Side-chain replacements in a minibinder against a DUF385 domain-containing protein

The site on this DUF385 domain-containing protein from Ktedonosporobacter rubrisoli poses a mixed chemical problem. It offers a glycine- and valine-rich loop, exposed backbone along a strand, and tryptophans among charged side chains, so a partner has to cover nonpolar surface while satisfying polar groups. The starting binder, 67 residues long, meets it with two helices and an extended tail.

Target: MFCSLNSKDDSMATNLAHLASEEVFYLTTIGRVSGRPHKVELWFALNGQTLYILHEGVVGDWIKNVERQPDVLVTIKDTQFTGKARLVKDRKEDELARQLLAGKYQKSADHLVEWVHAPLCFAVDLTI

Starting binder: PLSLKELELMYYEMRRDALEADSPEADALLDRLESVMRRRAIAEGRAGAADARNYTFGARYLDDEPQ

Modelled complex:
């Protein structure tokens, strides 16, 4: 038995490792009043099939939308997933998410300090 | 007068309570508190006018329609 074709692309239709390095993603939420989809560009970090987002200050529309309807669409580059948004409450998950985001976007020590102290961390559990 | 940090902590507590109550009165109070927090952030040099609407890291809003 001989396999003459051996390509890493044959084993994966979607390569999450390549998606983790993308600078931004697009989150689509259902408007809490409009009932229509609304898209926002955000920074993110991936861990397995979970995507993390940081927020500080006044909550915006996307947060208010997911509080009413947590089912979302996630678009990274040309790949789209469904997912379910949630506020991260577990301390260990929260710490990991912040480390991943800081490591991805840190350009200086000031960046790291700012990111570590953002008060809200959200997760989107991707459905694959 | 409360500091911006104290207002932020109170705001998240009030939002949690308001979501449980699910009332128009609680929503209206939160809208007013959010306006105060945005003005305070700008006044204290924590955000410009555009940034006061954009608190999620990396956010770029792609439409201005009511949601």
């Amino acid at each position: 038995m001989f396999c003459s074709l051996n390509s890493k692309d044959d084993s994966m239709a979607t390569n999450l490792a390549h998606l983790a390095s993308e600078e931004v993603f697009y989150l689509t939420t259902i408007g809490r009043v409009s009932g229509r989809p609304h898209k926002v560009e955000l920074w993110f970090a991936l861990n397995g099939q979970t995507l993390y987002i940081l927020h500080e200050g006044v909550v915006g529309d996307w947060i208010k939308n997911v509080e009413r309807q947590p089912d979302v669409l996630v678009t990274i580059k040309d790949t789209q997933f469904t997912g379910k948004a949630r506020l991260v409450k577990d301390r260990k998950e929260d710490e990991l998410a912040r480390q991943l985001l800081a490591g991805k976007y840190q350009k200086s020590a000031d960046h790291l300090v700012e990111w570590v102290h953002a008060p809200l961390c959200f997760a989107v559990d991707l459905t694959i | 007068p409360l500091s911006l940090k104290e207002l932020e902590l109170m705001y998240y507590e009030m939002r949690r309570d308001a979501l449980e109550a699910d009332s128009p009165e609680a929503d209206a109070l939160l809208d007013r508190l959010e306006s105060v927090m945005r003005r305070r952030a700008i006044a204290e040099g924590r955000a410009g006018a555009a940034d006061a609407r954009n608190y999620t890291f990396g956010a770029r809003y792609l439409d201005d329609e009511p949601q």

All structures and outcomes here are computed, and none has been confirmed by experiment. Each trial is made on the best design so far, called the reference, and compared with it. Target residues are labelled as such, and all others belong to the binder.

Trial 1. R16F replaces an arginine in helix 1 that has no lasting contact with the target. Computed binding drops sharply, and the reference stays. The phenylalanine cannot be placed reliably, so the contacts offer no explanation.

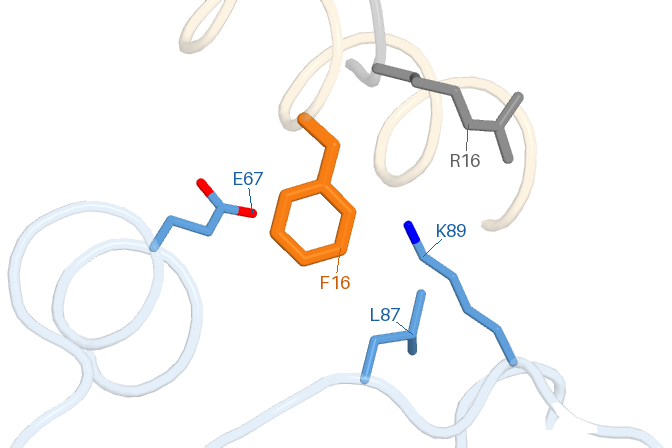
R16F near target E67, L87 and K89, with the old side chain gray, the new one orange and target residues blue. Dashes in these pictures mark polar contacts in a single prediction; the text follows the consensus of the predictions, so the two can differ.

Trial 2. D63F removes a tail aspartate that hydrogen-bonds to target H38. The variant ranks lower and is dropped. F63 finds no stable partner, suggesting that a polar contact is given up for nothing.

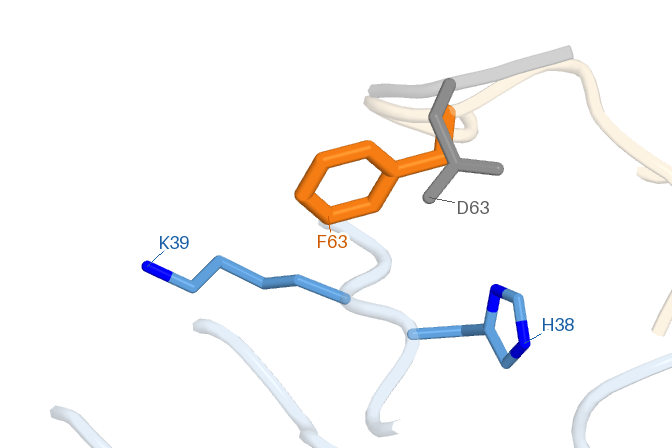
D63F with target H38 and K39.

Trial 3. R60F changes a tail arginine that holds target E41 through backbone hydrogen bonding, packing and a salt bridge. The design is predicted to bind more weakly and is set aside. F60 keeps only the backbone bond, so the charged side chain probably matters.

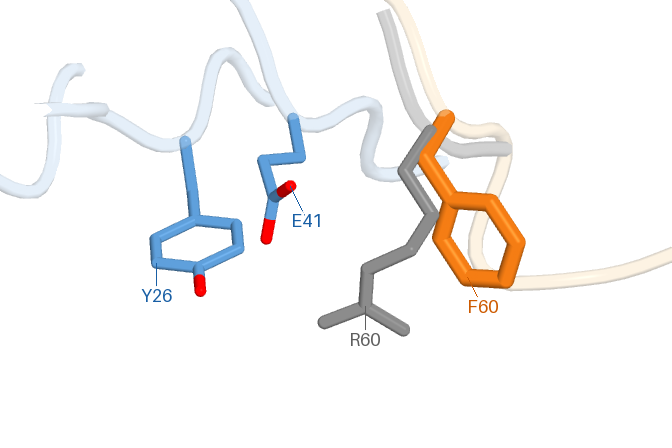
R60F with target Y26 and E41.

Trial 4. T56S+F57P+A59V alters the tail. T56 lies against target L42 and W62 and hydrogen-bonds to target H55 and W62. F57 pairs with the backbone of target W43 and L54 and touches target E56, W115 and A118, while A59 only grazes target V40 to L42. Computed binding goes up, and this becomes the reference.

S56 now contacts target H55 and hydrogen-bonds to the backbone of target E56. P57 nestles against target W43, E56, L112 and W115, V59 covers target L42, and G58 takes over the backbone pairing with target W43. Proline may stiffen the tail while presenting a nonpolar ring to the tryptophans, but no single replacement can be credited.

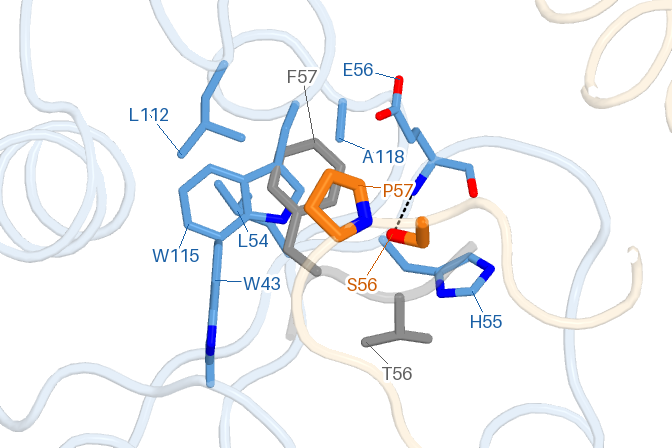
F57P and T56S with target W43, H55, E56, L112 and W115.

Trial 5. L9A shortens a helix 1 leucine that makes no persistent target contact. The result is expected to be a stronger binder and is carried forward. A9 also stays clear of the target, although a salt bridge appears between R46 and target E114. Any benefit is presumably indirect.

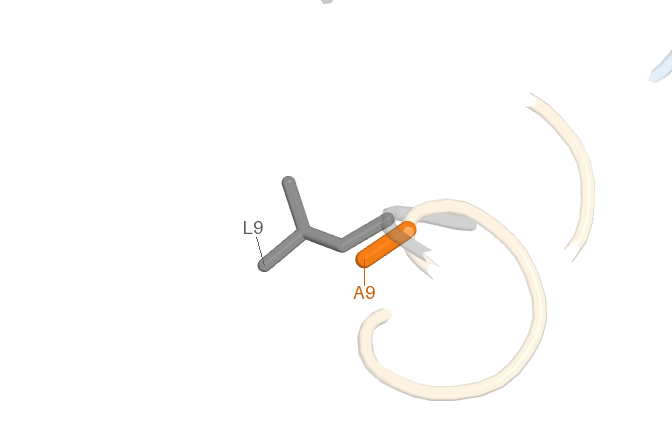
L9A, with no target residue close enough to draw.

Trial 6. E8I+Y11L+R38I changes both helices. E8 hydrogen-bonds to the backbone of target G57 and touches target P119, close to the like charge of target E56. Y11 covers target V58 and V59 and hydrogen-bonds to the latter's backbone, and R38 rests on target V58. The combination ranks far lower and is discarded.

I8 reaches target V58, P119 and L120, and I38 still meets target V58, but L11 loses contact and Y12 slips from target G57, V59 and P119. Nonpolar side chains cannot replace the hydrogen bonds to this loop, which may explain the combined loss.

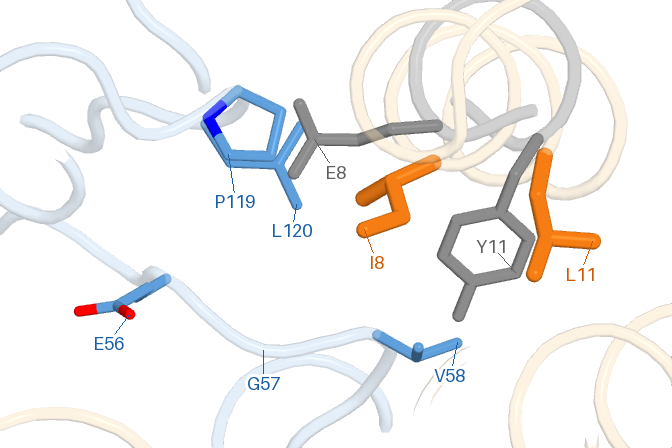
E8I and Y11L with target G57, V58, P119 and L120, the old binder laid onto the new pose.

Trial 7. K5Y replaces a helix 1 lysine that just brushes target E114 and H117. Computed binding is about the same, and the reference stands. Y5 forms no lasting contact, consistent with a position at the margin of the site.

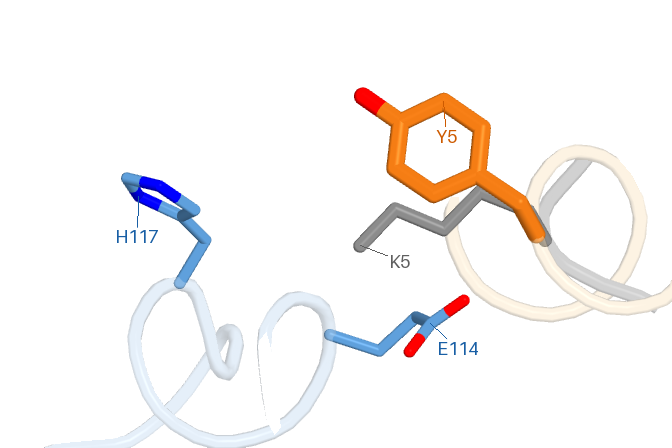
K5Y with target E114 and H117.

Trial 8. Y11E alters the tyrosine that spans target V58 and V59 and bonds to the loop backbone. By the model, this variant is much less likely to bind, and it is dropped. E11 touches only target V59, and E8 loses its hold on target G57 and P119. Neither glutamate nor the earlier leucine reproduces the contacts of tyrosine, which suggests that its broad ring and hydroxyl suit this loop.

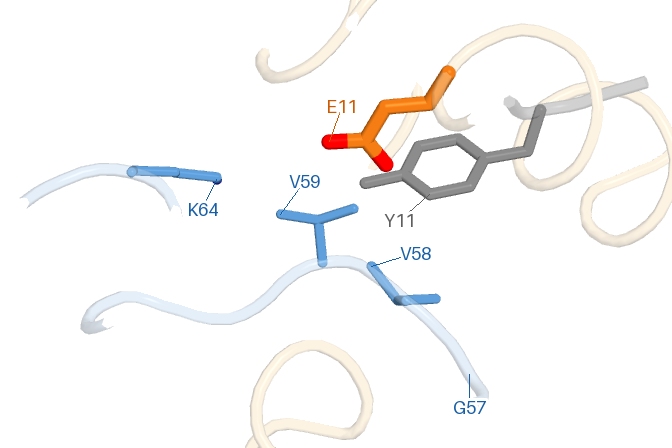
Y11E with target G57, V58, V59 and K64.

Trial 9. Y12G removes a helix 1 side chain that hydrogen-bonds to the backbone of target G57 and lies against target G57, V59, P119 and L120. Computed binding goes down, so the tyrosine stays. G12 contacts nothing, and E8 and Y11 lose contacts too. The ring probably bridges two target loops, and glycine may also loosen the helix.

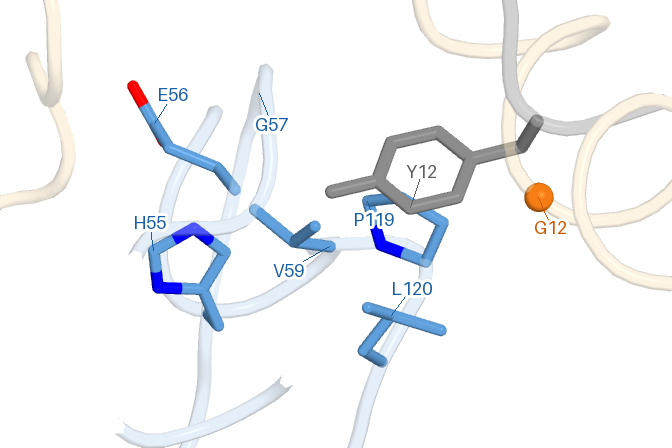
Y12G with target G57, V59, P119 and L120.

Trial 10. Y55R exchanges a tail tyrosine that sits on target G57. The design is expected to be a weaker binder and is not kept. R55 has no settled contact, M37 leaves target G57, and Y11 leaves target V59. A flat ring likely covers the exposed glycine better than a flexible, charged chain does.

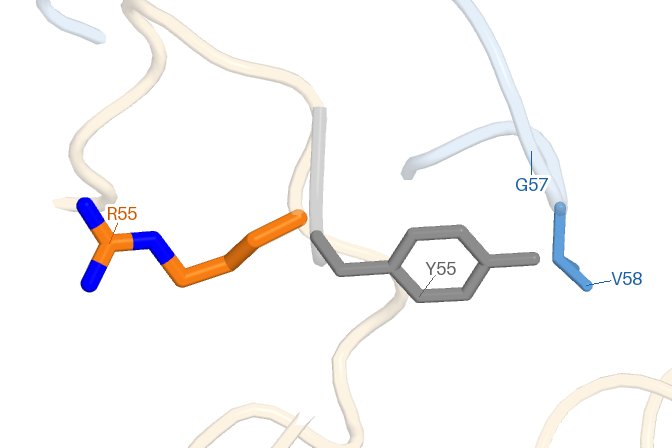
Y55R with target G57 and V58.

Trial 11. G48T adds a side chain in the loop after helix 2, where glycine has no regular target contact. The variant is predicted to bind more tightly and becomes the reference. T48 does not engage the target either, and a salt bridge from R46 to target E56 disappears. The contacts do not explain the gain, though threonine may restrain the loop.

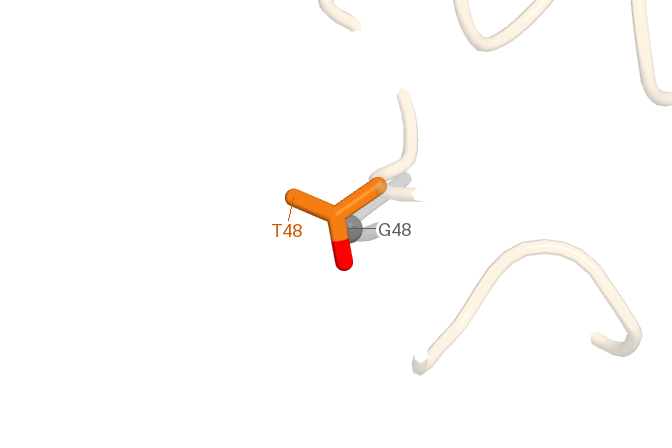
G48T, with no target residue near enough to draw.

Trial 12. S3T+R16F+R38Q changes two residues without stable target contacts, S3 and R16, along with R38, which leans on target V58. Computed binding falls steeply, and the set is rejected. T3 remains uninvolved, F16 touches target K89, and Q38 lets go of target V58. R16F fares very poorly alone in trial 1, making it a suspect, but the effects cannot be separated here.

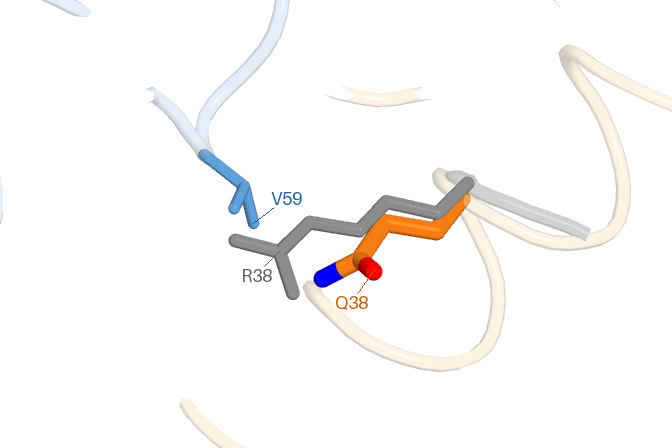
R38Q with target V59, the old binder laid onto the new pose.

Trial 13. R15Y replaces a helix 1 arginine that lies on target V59 and forms a salt bridge with target E67. The variant ranks lower, leaving the reference unchanged. Y15 still covers target V59 and hydrogen-bonds to target E67, so a neutral bond seems a poor substitute for the charge pair.

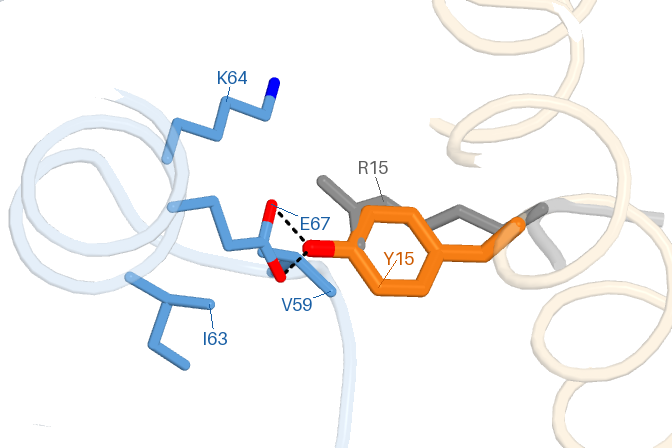
R15Y with target V59, I63, K64 and E67.

Trial 14. E34P puts proline into helix 2, where glutamate rests against target V58. The design is predicted to bind far more weakly and is discarded. The pose shifts, P34 loses contact, and the hydrogen bonds from E8 and Y11 to the target loop break. Proline lacks the amide hydrogen that a helix needs, so distortion is a likely cause.

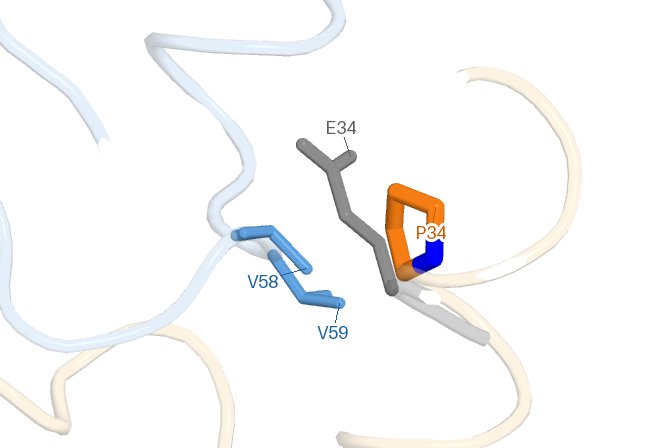
E34P with target V58 and V59, the old binder laid onto the new pose.

Trial 15. R38I+Y55N+V59N changes residues that touch target V58, G57 and L42, respectively. The model makes this design less likely to bind, and it is not kept. I38 and N55 only skim the target loop, N59 stays on target L42, and G58 loses its backbone bond to target W43. Thinner nonpolar coverage may be responsible, with no one replacement isolated.

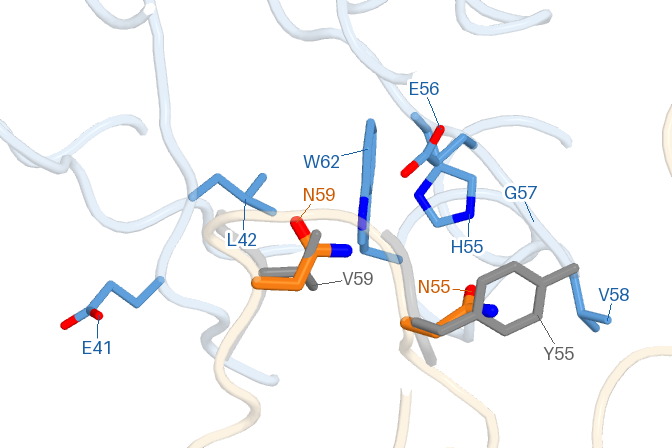
V59N and Y55N with target L42, E56, G57 and V58.

Trial 16. Y55R+G58A+Y61E alters the tail. Y55 covers target G57, G58 pairs with the backbone of target W43, and Y61 lies on target V40, D61 and W62, hydrogen-bonding to the backbone of the last two. The variant ranks much lower and is dropped.

A58 keeps its backbone bond and adds contact with target W43 and W115, but R55 disengages and E61 hardly reaches target V40. Losing both rings plausibly outweighs the added packing, and Y55R is already unfavorable alone.

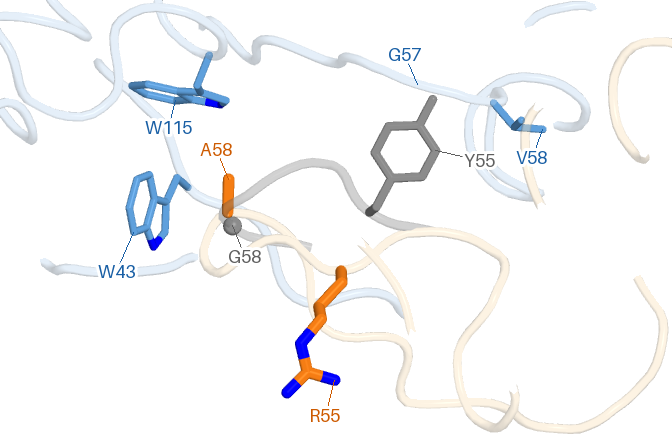
G58A and Y55R with target W43, G57, V58 and W115.

Trial 17. S56A+P57K+E65P replaces the serine bonded to the backbone of target E56, the proline beside the target tryptophans, and a glutamate paired with target R36. Computed binding goes down, and the reference holds. A56 only packs against target E56, while K57 still reaches target W43, L112 and W115. P65 forms no salt bridge, and Q67 loses target H38, D61 and N65. The shared cost may come partly from a looser tail end.

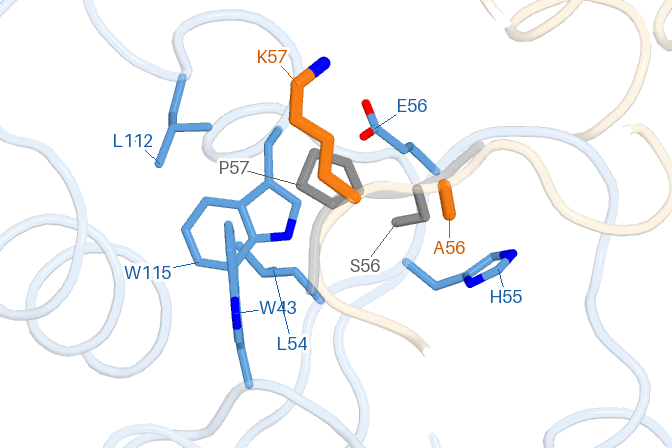
P57K and S56A with target W43, E56, L112 and W115.

Trial 18. E8H+P57Q+G58A changes E8, which contacts target G57 and P119, plus the proline and glycine beside target W43. The result is expected to be a much weaker binder and is rejected. H8 touches target G57 without the hydrogen bond. Q57 bonds through its backbone to target W43 but gives up target E56, L112 and W115, while A58 meets both tryptophans. Weakened contacts in both helix and tail may add up.

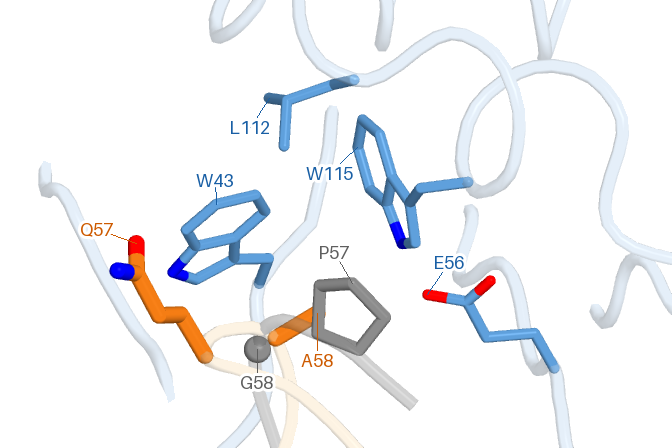
P57Q and G58A with target W43, E56, L112 and W115.

The best design is the reference from trial 11, carrying L9A+G48T+T56S+F57P+A59V. It ranks far higher than the start, and its interface is predicted with confidence.

Final binder: PLSLKELEAMYYEMRRDALEADSPEADALLDRLESVMRRRAIAEGRATAADARNYSPGVRYLDDEPQ

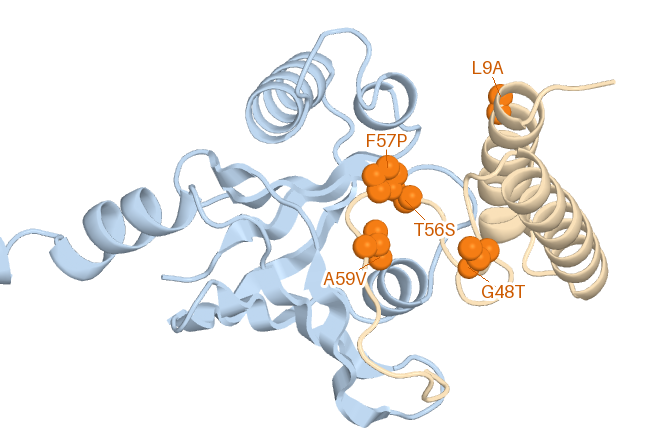
The final complex, with the target pale blue, the binder pale orange and side chains that differ from the start as orange spheres.

For this target, the predictions favor tyrosines at binder positions 11, 12 and 55 around target G57 to V59, the first two also hydrogen-bonding to its backbone. They favor arginines at 15 and 60 opposite target E67 and E41, and aspartate over phenylalanine at 63. S56, P57 and V59 are favored as a group, in a tail that pairs with the backbone of target E41 and W43. E8, G58, Y61 and E65 belong to the best interface but are tested only in combinations. Away from the contacts, alanine at 9 and threonine at 48 are preferred. The predictions argue against proline at 34, phenylalanine at 16, removing the interface tyrosines, and trading the arginine salt bridges for aromatic rings.